Q: What surface does the binder cover? The target is the bacterial phenol hydroxylase P2 protein, with this sequence: MADVSKVFLALQAVEESKAVVAAIEKDNPATVIEYDAAMVKITTPGRLTIHAQTVSDLIGREWDTQELQIILITLSGNVDEDYDHFTLFWD

The starting design is an 89-residue minibinder: KKKYYIYDFGFYTLESETFEYSIDDLREMLSDPEGYEEIEEELYDLFIEAGFPEEIAEEAVESVIEILEDAAEDEDIDEIVIEFRPAYR

This is the structural model for those sequences.
Amino acid sequence: MADVSKVFLALQAVEESKAVVAAIEKDNPATVIEYDAAMVKITTPGRLTIHAQTVSDLIGREWDTQELQIILITLSGNVDEDYDHFTLFWD
Amino acid sequence: KKKYYIYDFGFYTLESETFEYSIDDLREMLSDPEGYEEIEEELYDLFIEAGFPEEIAEEAVESVIEILEDAAEDEDIDEIVIEFRPAYR
């Protein structure tokens, strides 16, 4: 079976990250999420996109991807980002 | 030929740091208990210096090591680059 390259994202396990995790699950159905005491580990085959609009809808205020830096711990993958989306991918 | 990039977007300084390993060197270091501990200590110190609480730093090190171990098993990867970048917004 061919190996599928996965992107990885680790977020702090804090209240502010809950909506981001929910938005990731909503917009990236192949995502696997693992909760540890201090972090939420998110693994997605090939590509993971965080849409700022989805996060904004969930929290009821405007959220942009600059706010991601507050909760971000580490990641693995190529990054394509703008104010309205943050994408991890492998080519 | 692939490279893995690990980015720190956390609490830390303007200066970036880069560690580069050939995949052969990485495999050797991960199989040697002293090399393994040295990698763990370097990563931990970097996360602490970046301002992460100890508990987060410990879990982050575990996550990075898992990435490195997965990369060490991948036949298509020749080189690993670990890169910490300033969180500028």
């Amino acid at each position: 079976m061919a190996d599928v390259s996965k992107v990885f994202l680790a977020l702090q396990a804090v209240e502010e990250s809950k909506a981001v995790v929910a938005a990731i699950e909503k917009d990236n159905p192949a995502t696997v999420i693992e909760y540890d005491a201090a972090m939420v580990k998110i693994t997605t085959p090939g590509r993971l996109t965080i849409h700022a609009q989805t996060v904004s809808d969930l929290i009821g205020r405007e959220w942009d991807t600059q706010e991601l830096q507050i909760i971000l711990i580490t990641l693995s993958g190529n990054v394509d980002e703008d104010y309205d989306h943050f994408t991890l991918f492998w080519d | 030929k692939k490279k893995y990039y690990i980015y720190d977007f956390g609490f830390y300084t303007l200066e970036s740091e880069t560690f580069e390993y050939s995949i052969d060197d990485l495999r050797e270091m991960l199989s040697d208990p002293e090399g393994y501990e040295e990698i763990e200590e370097e990563l931990y110190d970097l996360f602490i210096e970046a301002g992460f609480p100890e508990e987060i730093a410990e879990e982050a090190v575990e996550s990075v090591i898992e990435i490195l171990e997965d990369a060490a098993e991948d036949e298509d990867i020749d080189e690993i680059v670990i890169e910490f970048r300033p969180a500028y917004r």

A: The site is made largely of target strands, including F8, Q12, M39 and I73 through S76. It also takes in Q69 and I70 in a helix, and loop residues such as D36 through A38, L72, G77 and W90. All structures here are predicted, and the outcomes are computed from them, not measured.

Q: What does F52Y do in a loop of the binder?

A: The starting design has no reliable pose, so the contacts of F52 are unknown. The variant ranks about the same, and the start remains the current lead. Adding a hydroxyl to the ring leaves the placement uncertain.

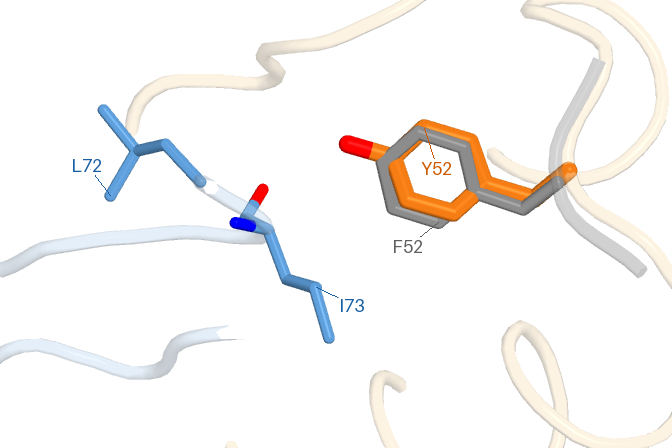
F52Y is shown with target L72 and I73, with the old side chain in gray, the new one in orange and target residues in blue. These views use one predicted model apiece and draw its polar contacts as dashes; the text counts only contacts that most of the models share.

Q: And F9I, in the first strand?

A: F9 has no dependable contacts either. The change is predicted to weaken binding and is dropped. With neither design placed reliably, contacts cannot explain why.

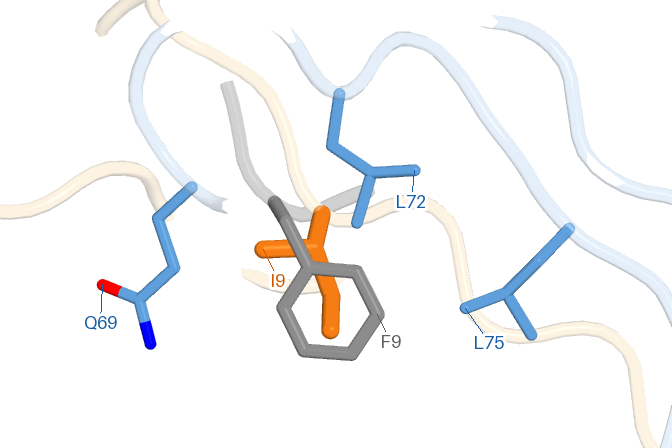
F9I is shown with target Q69, L72 and L75.

Q: What about K2T, Y5I and Y7E together?

A: All lie in the first strand, with no known partners. This variant ranks worse. It removes two aromatic rings and makes the strand more negative, but its pose is too uncertain to suggest a cause.

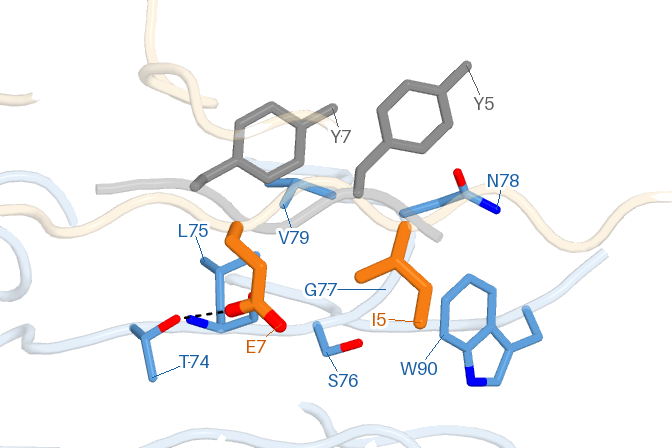
Y5I and Y7E appear with target T74 through V79 and W90.

Q: How does Y5K fare by itself?

A: It replaces that same unplaced tyrosine, is predicted to strengthen binding, and gives us a new current lead. A credible pose emerges, with K5 hydrogen-bonding through its backbone to target S76 and resting against target W90. Lysine may suit this spot because its flexible chain can lie along the ring while its charge stays in water.

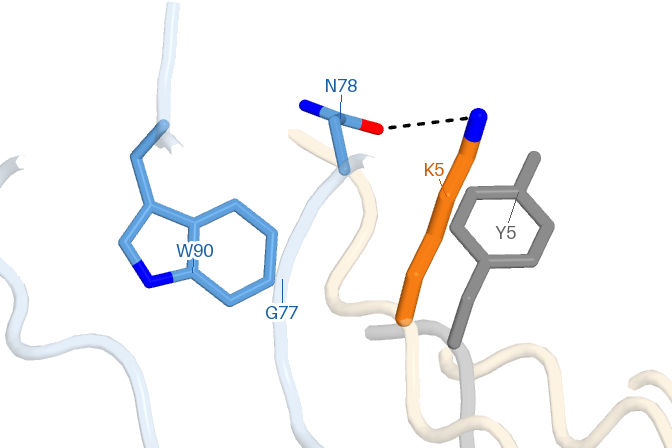
Y5K is shown with target G77, N78 and W90.

Q: From there, what do K2Y, K5Y and A60L do?

A: K2 has no steady partner, K5 meets target S76 and W90, and A60, in the third helix, grazes target M39 and I73. The set is expected to reduce affinity, and the pose becomes uncertain again. Undoing the helpful lysine is a plausible cause, though the other changes may contribute.

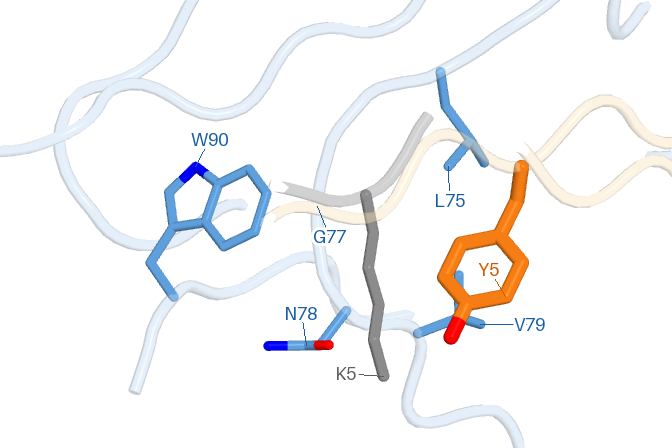
K5Y is overlaid on the earlier pose, with target L75, G77, N78, V79 and W90.

Q: What about K2A, Y4V and V64I?

A: K2 lacks a partner, first-strand Y4 leans on target W90, and third-helix V64 brushes target T74. The variant ranks far worse and cannot be placed with confidence. Valine may be too short to reach the tryptophan, but that change is not isolated.

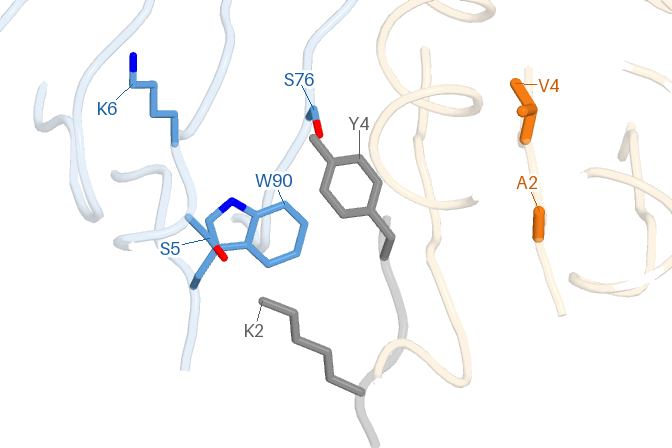
Y4V and K2A are overlaid on the earlier pose, with target S5, K6, S76 and W90.

Q: And K2M, Y7G and I56R?

A: While K2 is free, Y7 makes backbone hydrogen bonds to target T74 and L75 and lies against L75 and G77. In the third helix, I56 contacts target Q12 and I73. Predicted binding weakens sharply, with no reliable pose. Glycine could loosen the strand, and arginine could put a charge against nonpolar surface.

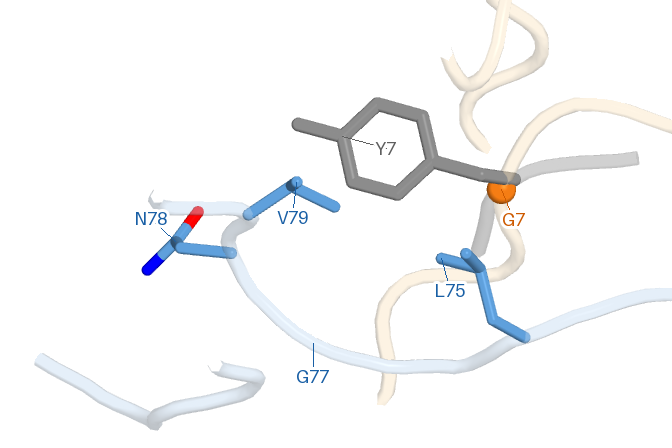
Y7G appears with target L75, G77, N78 and V79.

Q: What happens with A60R, I67L, R85E and P86L?

A: A60 grazes target M39 and I73, and I67, in the same helix, rests on target F8. R85 and P86, in the third strand, have no steady partners. The combination is predicted to be very harmful and leaves the placement unresolved. One possibility is that arginine cannot fit where alanine sits.

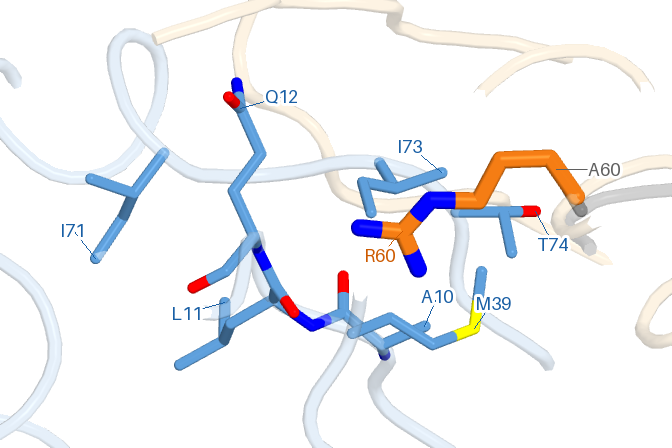
A60R is overlaid on the earlier pose, with target residues including Q12, M39 and I73.

Q: Suppose the third helix takes A60Y, S63W, V64F and I67H?

A: A60 and V64 have only their light contacts, while S63 and I67 both meet target F8. This ranks far worse, and no dependable pose remains. So many rings may overcrowd the helix face that approaches the target.

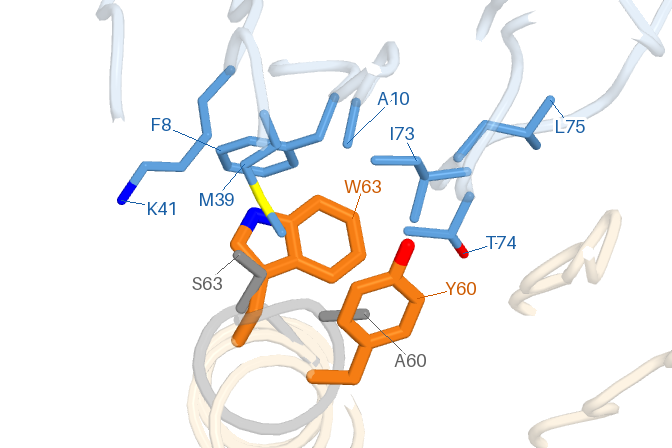
S63W and A60Y appear with target residues including F8, M39, K41 and I73.

Q: What about S63A alone?

A: S63 sits against target F8. Removing its hydroxyl is expected to reduce affinity greatly, and the pose turns uncertain. The serine shows no hydrogen bond to the target, so its contacts do not explain so large an effect.

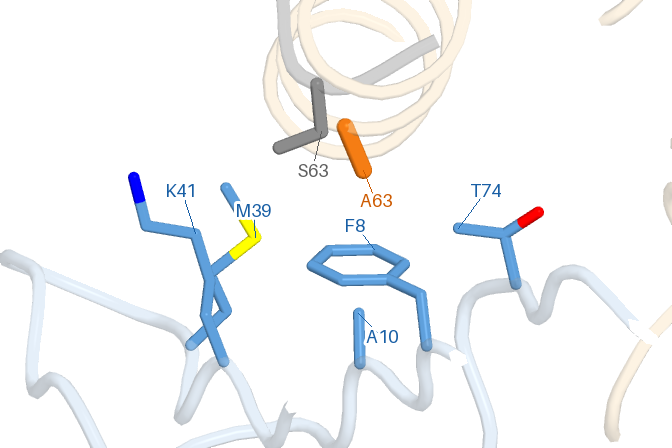
S63A is shown with target F8, A10, M39, K41 and T74.

Q: How do K2R, Y7I and F9M fare in the first strand?

A: K2 is unengaged, Y7 runs along target T74, L75 and G77, and F9 touches target L72 and L75. The variant ranks far better and becomes the current lead, retaining Y5K.

R2 reaches target W90, and I7 keeps the backbone bonds and the contact with target L75. M9 lies against target Q69 and L72 and bonds backbone to backbone with target I73. Binder Y4 also gains packing against target S76, and binder E59 against target A37. Replacing the rings may let the strands pair more fully, though no single change can take the credit.

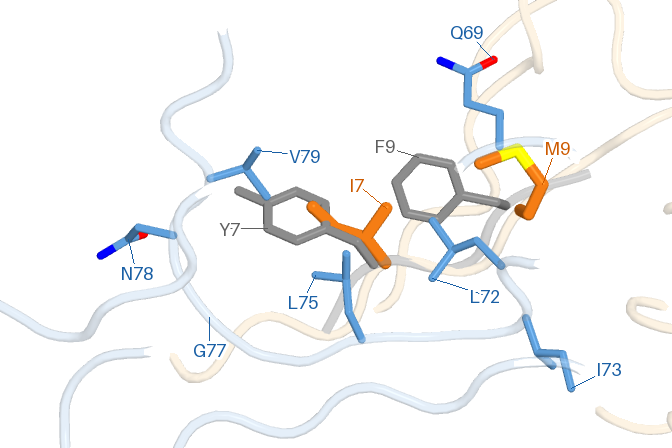
Y7I and F9M appear with target residues including Q69, L72, I73 and L75.

Q: What do D8I, I67Q, P86E and Y88F do?

A: First-strand D8 hydrogen-bonds to target T74, I67 meets target F8, and P86 has no steady partner. Y88, in a loop, touches target Q69 and bonds to it through its backbone. The set is expected to enhance affinity, and all four changes join the current lead.

I8 grazes target I73 and T74, Q67 stays on target F8, and E86 brushes target Q69. F88 keeps the backbone bond and rests on target I70. Binder F47 gains contact with target I73 and T74, and binder R85 forms a salt bridge with target E81. In exchange, binder Y4 loses a hydrogen bond to target S76, and binder F11 leaves target I70. The added nonpolar packing and charge pairing may outweigh the losses.

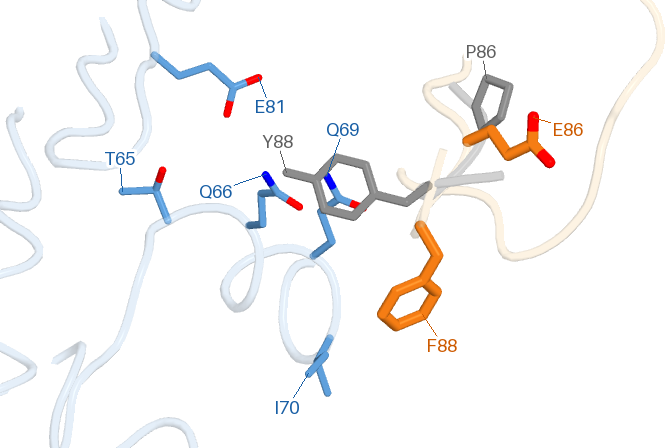
Y88F and P86E are shown with target T65, Q66, Q69, I70 and E81.

Q: And I56M alone?

A: I56 nestles against target Q12 and I73. Methionine is predicted to weaken binding greatly, leaving no trustworthy pose. Both side chains are nonpolar, so isoleucine's compact, branched shape probably matters, which also fits the variant containing I56R.

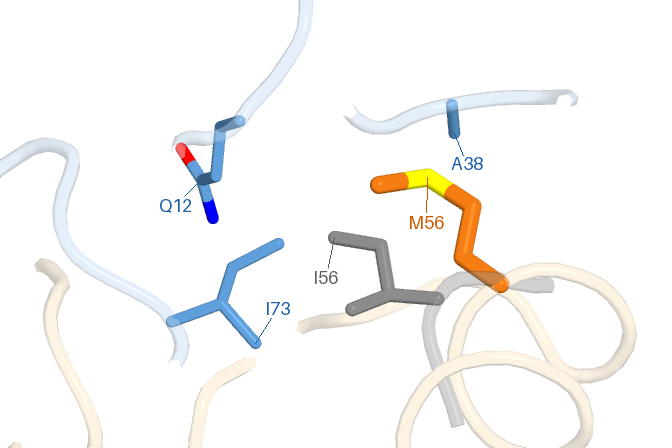
I56M is shown with target Q12, A38 and I73.

Q: What about Y12K, E59L and S63A?

A: Loop residue Y12 has no steady partner, and S63 meets target F8. Third-helix E59 lies against target D36 through M39 and hydrogen-bonds to the backbone of A37, A38 and M39, despite the like charge of D36. The variant ranks worse.

K12 stays unengaged, A63 still touches target F8, and binder E66 gains a salt bridge with target K41. L59 contacts target A37 through M39 but cannot make glutamate's hydrogen bonds, a likely cost. The pose survives S63A here, suggesting that its effect depends on context.

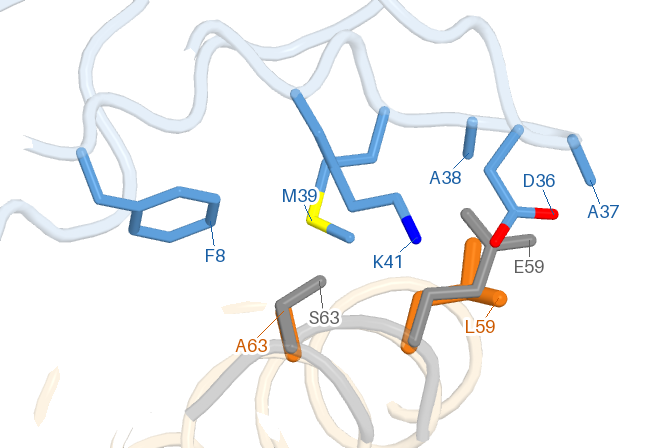
E59L and S63A appear with target F8, D36 through M39, and K41.

Q: How does K3P fare?

A: K3, in the first strand, only skims target W90. The change is predicted to be very harmful, and the placement becomes unreliable. Proline lacks a backbone amide hydrogen and restricts the chain, so it may distort the pairing strand.

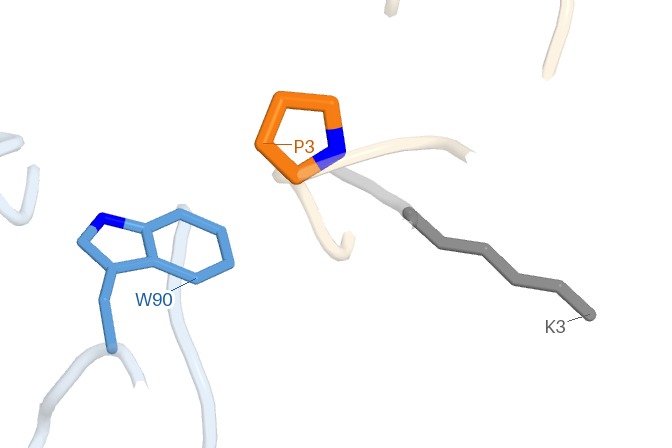
K3P is shown with target W90.

Q: What happens with Y4I, M9W and F47S?

A: Y4 contacts target S76 and W90, M9 meets target Q69, L72 and I73, and second-helix F47 covers target I73 and T74. Expected affinity falls steeply. I4 retains only target W90, W9 keeps methionine's contacts, and S47 has no steady partner. Binder E55 gains contact with target A38, while binder E59 loses its bond to target A37. Lost aromatic packing at positions 4 and 47 is a plausible cause.

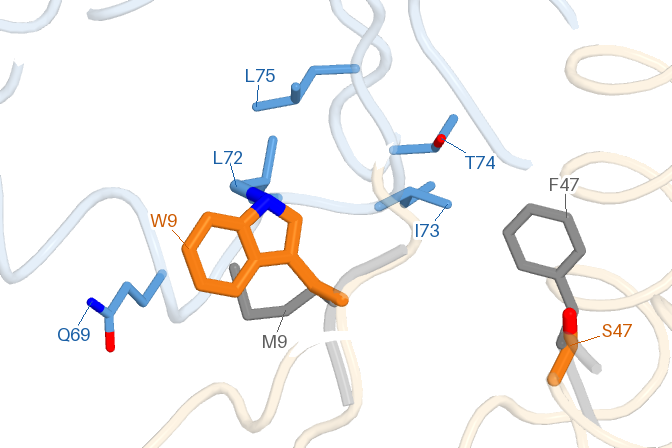
M9W and F47S appear with target Q69 and L72 through L75.

Q: And K5I, F52L and E75L?

A: In the current lead, K5 pairs its backbone with that of target G77, F52 touches target I73, and loop residue E75 has no steady partner. This variant ranks far worse, without a dependable pose. Losing either the lysine or the ring could be responsible, but the effects cannot be separated.

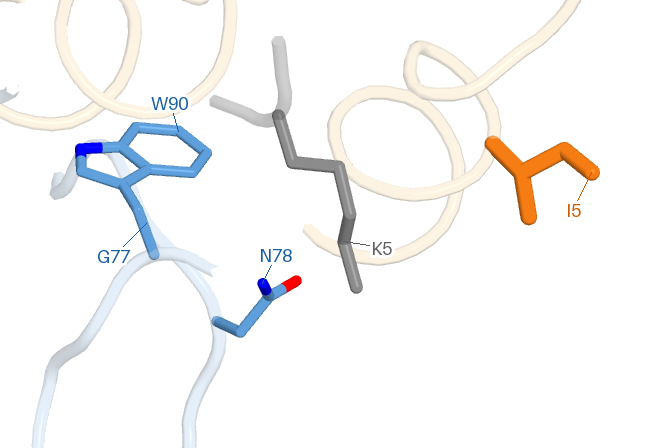
K5I is overlaid on the earlier pose, with target G77, N78 and W90.

Q: What do R2M, I8V and E59L do?

A: R2 now hydrogen-bonds to target S5, I8 grazes target I73 and T74, and E59 bonds to the target backbone from A37 to M39. Together the changes are predicted to weaken binding greatly.

M2 has no steady partner, V8 keeps the light contacts, and L59 touches only target A38. Binder I7 and M9 lose their backbone bonds to target T74 and I73 respectively, and binder F47 leaves target I73. New hydrogen bonds join binder Y4 to target S76 and binder K5 to target N78, and binder M9 reaches target L75. Losing the polar anchors may shift the strand pairing.

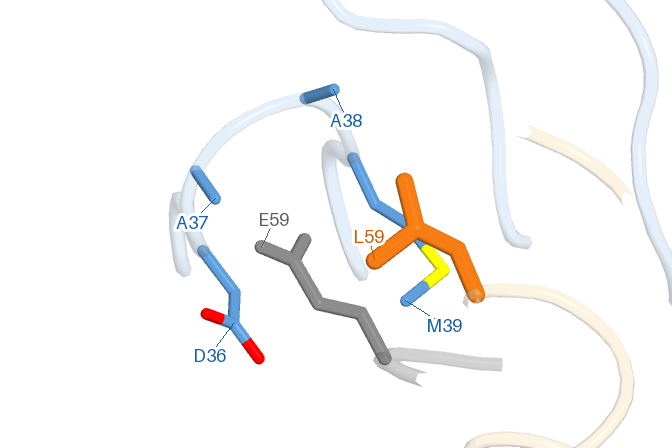
E59L is shown with target D36, A37, A38 and M39.

Q: Which design ranks best overall?

A: It is the one carrying K2R, Y5K, Y7I, D8I, F9M, I67Q, P86E and Y88F. It ranks far better than the start and has a confidently predicted interface. Its sequence is: KRKYKIIIMGFYTLESETFEYSIDDLREMLSDPEGYEEIEEELYDLFIEAGFPEEIAEEAVESVIEQLEDAAEDEDIDEIVIEFREAFR

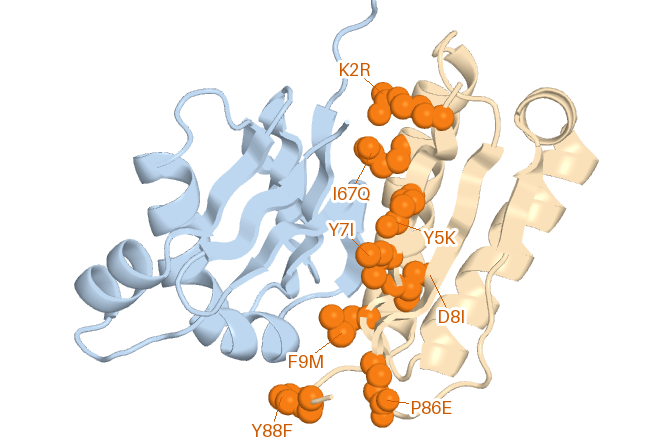
The whole complex shows the target in pale blue and the binder in pale orange, with side chains that differ from the start as orange spheres.

Q: What does this target want from a binder?

A: The predictions favor a binder strand whose backbone pairs with target I73, L75 and G77, carrying lysine at position 5 and nonpolar isoleucine and methionine at 7 and 9. They favor binder Y4 against target W90, F88 against target I70, and a nonpolar cluster of binder F47, F52 and I56 around target I73. Binder S63 and Q67 cover target F8. The polar anchors are binder E59 on the target backbone from A37 to M39, R2 on target S5, and R85 on target E81.

They disfavor proline or glycine in the pairing strand, bulky replacements at binder positions 60 and 63, replacing I56, and trading E59 for leucine. Many of these preferences come from grouped changes, so they are less certain than those that single changes show at positions 3, 5 and 56.